A nanobody against a Saganbacteria CARD domain-containing protein

The starting design is a nanobody that sits against a mostly helical surface of its target, a CARD domain-containing protein from Saganbacteria. All structures here are modelled, and every effect on binding is a prediction rather than a measurement.

Target sequence: MADNDAIIKLQEDIKRFLEVYQVLSPEGKAQFEAQMAGAIKDRDEKTKKLYQALLQAAKDGREIEEAIEEMKKASSS

Starting design: DVQLVESGGGLVQPGGSLRLSCAASGRTFRSYIIGWFRQAPGKAREFVVAIRDRYIDYDAVSLEGRFTISRDNAKNTVYLQINSLRPEDTAVYYCASGYFAFLGLYYDENDWLYWGQGTLVTVSS

Co-folded model of the target and the binder:
Amino acid sequence: MADNDAIIKLQEDIKRFLEVYQVLSPEGKAQFEAQMAGAIKDRDEKTKKLYQALLQAAKDGREIEEAIEEMKKASSS
Amino acid sequence: DVQLVESGGGLVQPGGSLRLSCAASGRTFRSYIIGWFRQAPGKAREFVVAIRDRYIDYDAVSLEGRFTISRDNAKNTVYLQINSLRPEDTAVYYCASGYFAFLGLYYDENDWLYWGQGTLVTVSS
């Protein structure tokens, strides 16, 4: 039960991440990207690759399914 | 520039309640996630709770159910209701803003873009 709730919440967080990026002005997008850079700065390399792939998916306008697939690929190397 | 202004702090007795406000400036208020941090005397600043969503509201985990966060997009304001106050809740309370937060990341202060000046809450008999 709790594990399923956490997975659903993470998927909602990813979906909102992708959606918010799309509606921001160019200045807002730059601020969003700066926040991501700060948030991952001290994380391990696998986590950095995962979140960098998520950011790239947002920049490319990907839907959640494509974003998750790209995140999986990036974190497997 | 984005400005955040906290208000509503003060002196309150144990068991009492306060409502803190965080008024935000900026044309993209609905896109911001607003969080509350607090810093007790002699301690590091710690995460309390956050509210996010431009489409669907949800809250971060609250402290023992005593803290409730809400937002009023028409007023560009986020509220923190603090109930059943205890002396250990004494702290300067800060609001902060950013564009995202994730379940499973601890919301440390370095993950946030903008900060208010703080509002002091003192819980004393």

Numbering runs sequentially along each chain, without an antibody scheme. The binder's CDR3 makes most of the contact, laying Tyr99, Phe100 and Phe102 on a largely hydrophobic patch that includes target Phe17, Phe32 and Tyr51. From CDR2, Arg52 and Asp53 form salt bridges with target Asp13 and Arg16, respectively. Each trial makes a substitution in the incumbent, the best design so far.

Does the binder bind the target better with F102L? Prediction: yes, better. In CDR3, Phe102 lies against target Leu10, Asp13, Ile14, Phe17, Tyr51 and Leu54. Leucine gives up Leu10 and Ile14 but keeps the rest, so a smaller hydrophobic side chain may fit this site more comfortably. This variant becomes the incumbent.

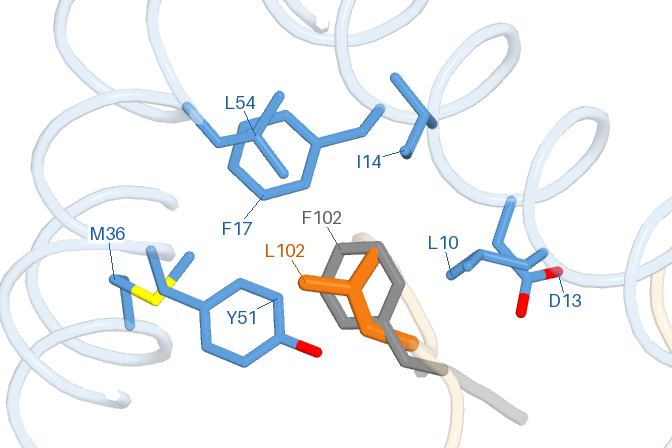
F102L, with the old side chain in gray, the new one in orange, and target residues including Phe17, Tyr51 and Leu54 in blue. Throughout, dashed lines are the polar contacts of just the one model drawn; the discussion ignores those that don't recur across predictions.

Tighter, looser or the same with L113N? Prediction: much looser. Leu113 of CDR3 rests against target Gln31 and Gln35, whereas the asparagine variant cannot be placed reliably on the target. Although both glutamines are polar, their methylene groups may prefer a nonpolar neighbor. Leucine stays.

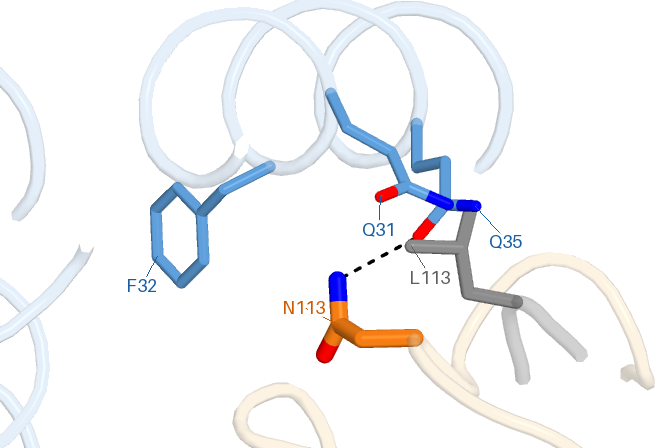
L113N beside target Gln31, Phe32 and Gln35.

Does Y99L sacrifice binding strength? Prediction: yes, a great deal. Tyr99 of CDR3 meets target Leu24, Gln31 and Phe32, and makes a backbone hydrogen bond to Gln35. With leucine, no dependable binding position emerges, perhaps because it lacks the ring's reach and flat face. Tyrosine stays.

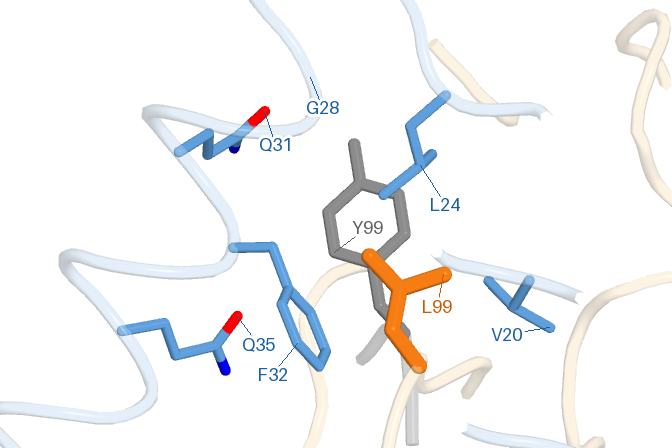
Y99L among target Leu24, Gln31, Phe32 and Gln35.

What's the verdict on F100I? Prediction: strongly unfavorable, with much weaker binding. Phe100 of CDR3 nestles among target Phe17, Phe32, Gln35 and Met36, with a backbone hydrogen bond to Gln35. Isoleucine leaves the complex uncertain, suggesting that hydrophobicity alone cannot replace a ring among these aromatic neighbors. Phenylalanine stays.

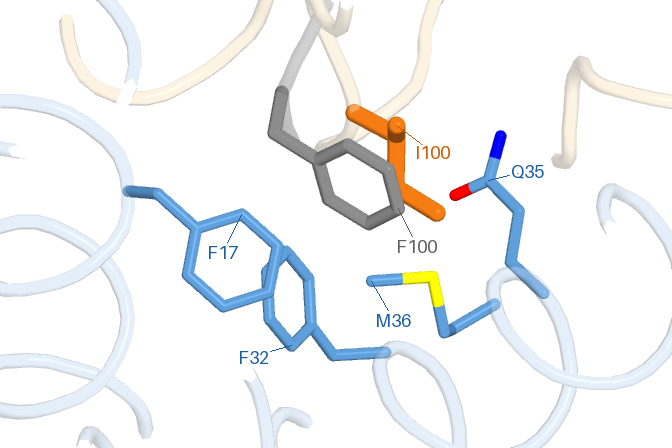
F100I among target Phe17, Phe32, Gln35 and Met36.

Does G98A improve binding? Prediction: no, it binds worse. Glycine and alanine at this CDR3 position both just graze target Gln35, and binder Leu103 even gains contact with target Tyr51. The contacts do not explain the loss, though the loop may need glycine's backbone freedom. Glycine stays.

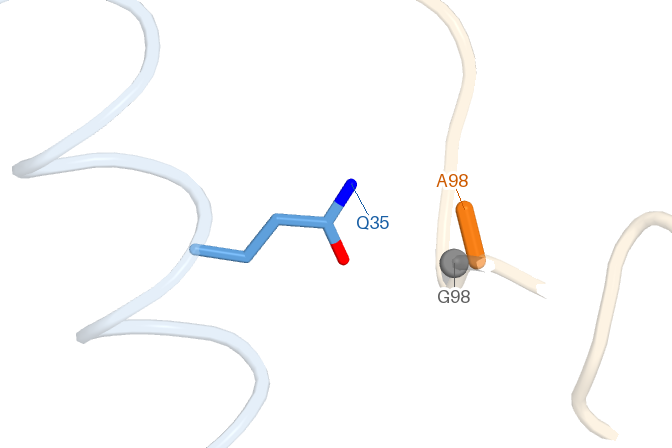
G98A near target Gln35.

Is binding tighter, looser or the same with Y58L? Prediction: about the same. In the incumbent, Tyr58 of CDR2 hydrogen-bonds to target Asp13, while leucine makes no lasting contact. That bond appears dispensable here, possibly because water can take its place. The incumbent is unchanged.

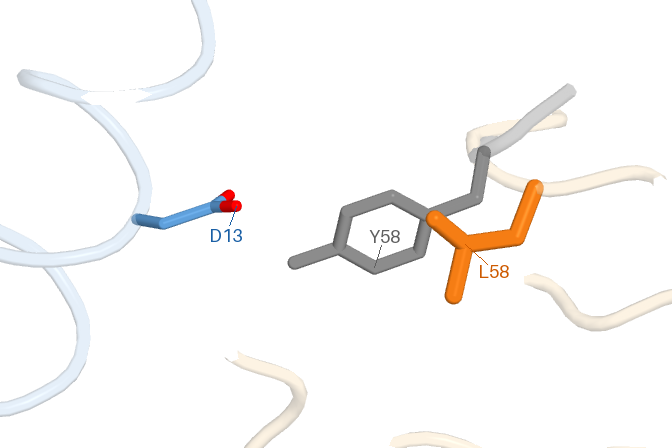
Y58L near target Asp13.

Does F100Q cost binding strength? Prediction: yes, heavily. The ring that lies against target Phe17, Phe32 and Met36 gives way to a flexible amide, and the binder has no convincing placement. A polar group probably suits this oily site poorly, and like isoleucine it lacks the ring's shape. It is set aside.

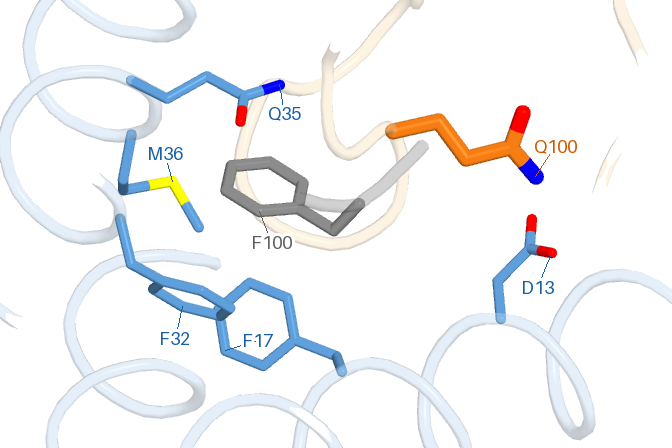
F100Q laid onto the earlier design's pose, with target Asp13, Phe17, Phe32, Gln35 and Met36.

What's the verdict on L105Y? Prediction: unfavorable, with weaker binding. Leu105 of CDR3 touches target Tyr51, and tyrosine keeps that contact while adding target Arg43. However, binder Leu102 loses target Asp13 and Phe17, so the larger ring may shift the loop away from more valuable packing. Leucine stays.

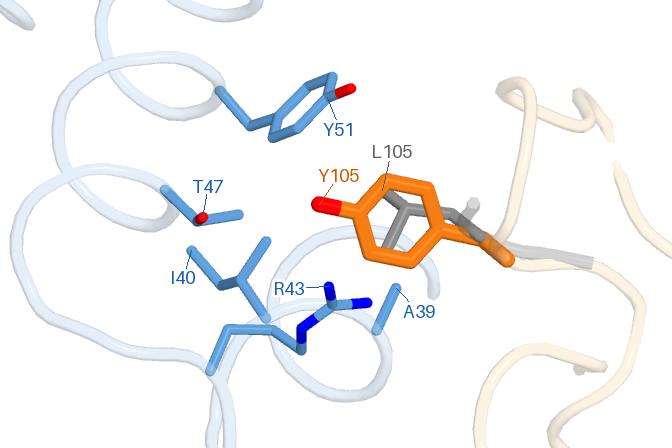
L105Y near target Ala39, Arg43 and Tyr51.

Does the binder hold the target better with G104R? Prediction: no, worse. Gly104 of CDR3 makes a backbone hydrogen bond to Arg43, in a target loop. Arginine loses that bond and only brushes the same residue. Repulsion between positive charges or a less accommodating backbone could be responsible. Glycine stays.

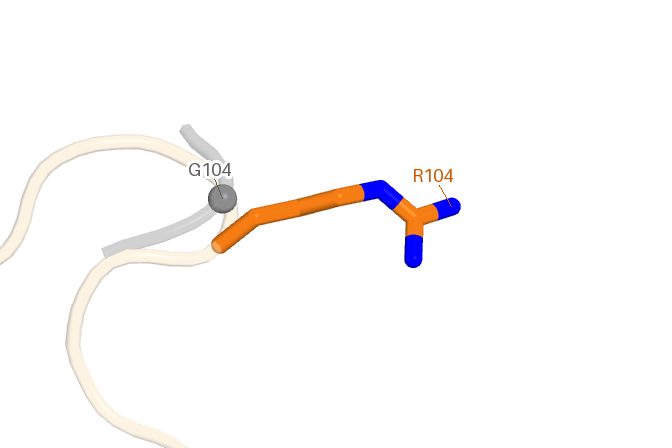
G104R, with no target residue close enough to be drawn.

Tighter, looser or the same with Y99V? Prediction: much looser. Tyrosine spans target Leu24, Gln31 and Phe32, but with valine the model offers no trustworthy complex. Valine is shorter even than leucine, and both results suggest that this site needs a large ring. Tyrosine stays.

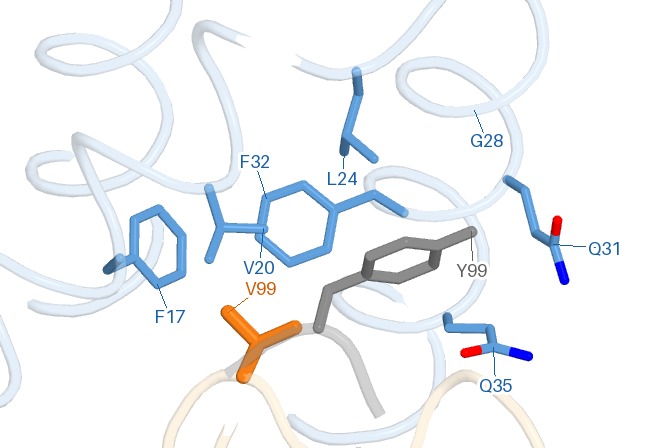
Y99V among target Val20, Leu24, Gln31 and Phe32.

Does L102P sacrifice binding strength? Prediction: yes, severely. Leu102 sits against target Asp13, Phe17, Tyr51 and Leu54, while the proline variant's position is uncertain. Proline reaches less far than leucine or phenylalanine and constrains the backbone, either of which could spoil the fit. Leucine stays.

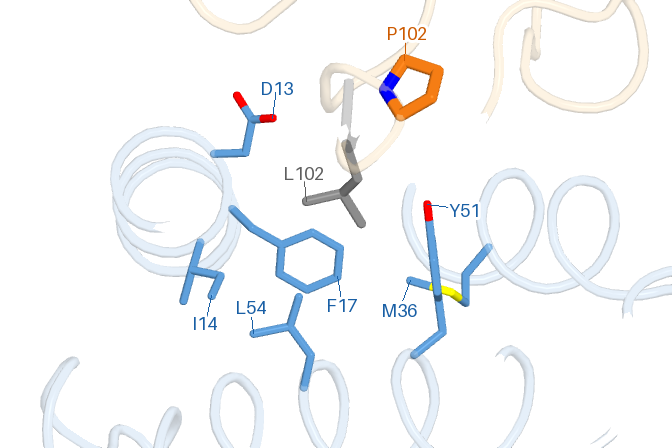
L102P among target Asp13, Phe17, Tyr51 and Leu54.

What's the verdict on F100Y? Prediction: strongly unfavorable. Tyrosine adds only a hydroxyl to the ring lodged among target Phe17, Phe32 and Met36, yet no reliable complex results. The hydroxyl may lack room or a bonding partner. Taken with isoleucine and glutamine, this suggests the site needs both a ring and a nonpolar tip. Phenylalanine stays.

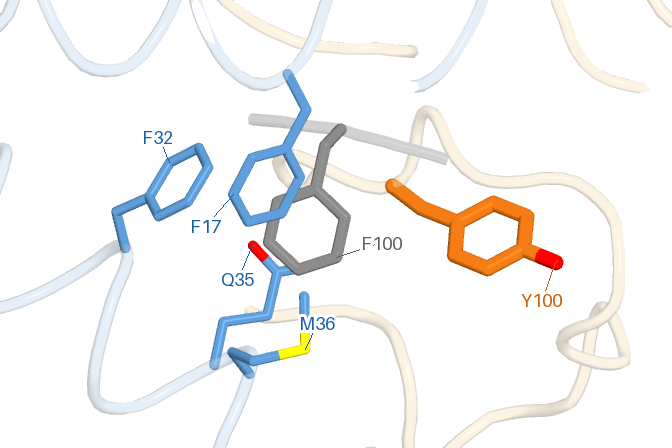
F100Y among target Phe17, Phe32, Gln35 and Met36.

Does the binder bind better with D111M? Prediction: yes, far better. Asp111 of CDR3 contacts target Ala39, makes a backbone hydrogen bond to Gln35 and forms a salt bridge with Arg43. Methionine loses only the salt bridge. In CDR2, Tyr58 gains contact with target Lys9, and Arg52 with target Arg16 despite their like charges. A nonpolar side chain beside Ala39 may be worth more than the ion pair, though the CDR2 changes could also contribute. This variant becomes the incumbent.

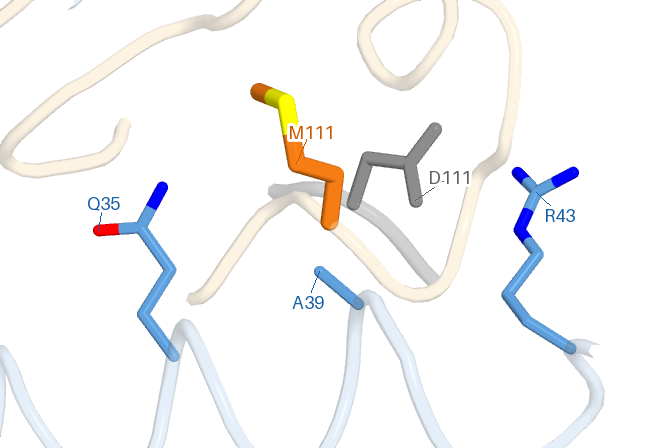
D111M beside target Gln35, Ala39 and Arg43.

With Met111 in place, is binding tighter, looser or the same with Y99L? Prediction: much looser. Leucine touches target Val20 and Phe32, but loses tyrosine's contact with Leu24 and its hydrogen bonds to Gln31 and Gln35. Again, an aliphatic side chain seems unable to stand in for tyrosine, which stays.

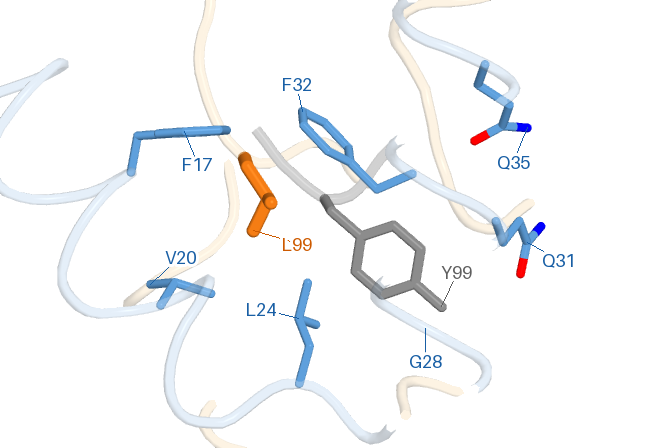
Y99L among target Val20, Leu24, Gln31, Phe32 and Gln35.

Does L103P give up binding strength? Prediction: yes, it does. Leu103 of CDR3 touches target Ala6 and Leu10, and its backbone hydrogen-bonds to Asp13. Proline touches Leu10 and Asp13 but has no backbone NH to donate, a likely cause of the loss. In CDR2, Tyr58 also loses target Lys9 and Asp13, Arg52 stops resting against target Arg16, and Arg54 approaches that like charge. Leucine stays.

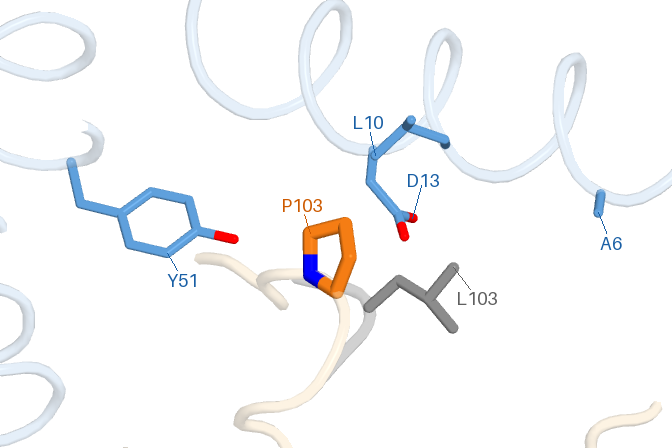
L103P near target Ala6, Leu10, Asp13 and Tyr51.

What's the verdict on Y106V? Prediction: favorable, with improved binding. Neither tyrosine nor valine at this CDR3 position contacts the target consistently, but binder Leu102 regains target Ile14. The effect is probably indirect, with the smaller side chain letting the loop settle more closely. This variant becomes the incumbent.

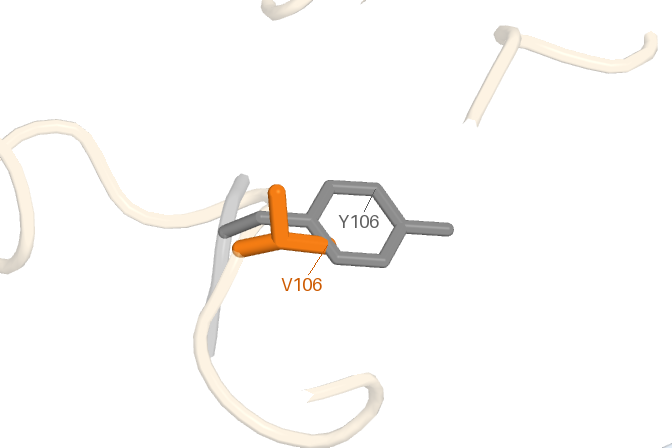
Y106V, with no target residue close enough to be drawn.

The best design overall carries F102L/Y106V/D111M. It is predicted to bind far better than the start, and its interface is modelled with confidence.

Final design: DVQLVESGGGLVQPGGSLRLSCAASGRTFRSYIIGWFRQAPGKAREFVVAIRDRYIDYDAVSLEGRFTISRDNAKNTVYLQINSLRPEDTAVYYCASGYFALLGLVYDENMWLYWGQGTLVTVSS

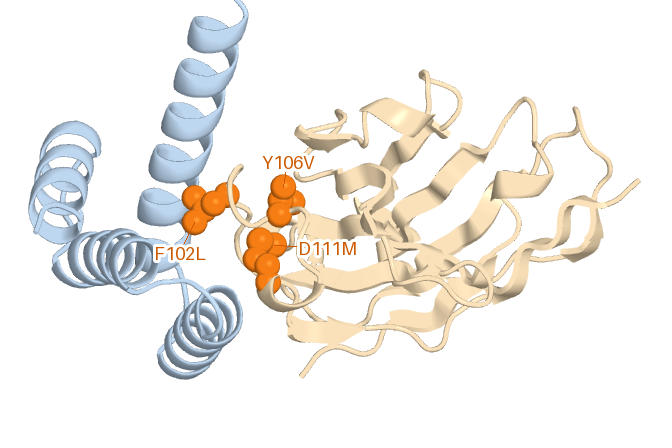
The whole final complex, with the target in pale blue, the binder in pale orange, and the side chains that differ from the start as orange spheres.

What, then, does this target want from a binder? The predictions favor a CDR3 that covers its hydrophobic patch with closely fitted side chains: Tyr99 against target Leu24, Gln31 and Phe32, Phe100 among target Phe17, Phe32 and Met36, and Leu102 against target Ile14, Phe17, Tyr51 and Leu54. Around that core they favor nonpolar Met111 beside target Ala39, Leu113 along target Gln31 and Gln35, and the smaller valine at binder position 106. Backbone hydrogen bonds to target Gln35 and Asp13 appear worth preserving. In CDR2, Asp53 retains its salt bridge with target Arg16, though its value is untested, and Tyr58 appears replaceable in the one setting tried.

The predictions argue against small aliphatic side chains at binder position 99, any of the tested replacements for Phe100, proline at 102 or 103, a bulky ring at 105 and a short polar side chain at 113. They also favor leaving the binder's glycines at 98 and 104 in place.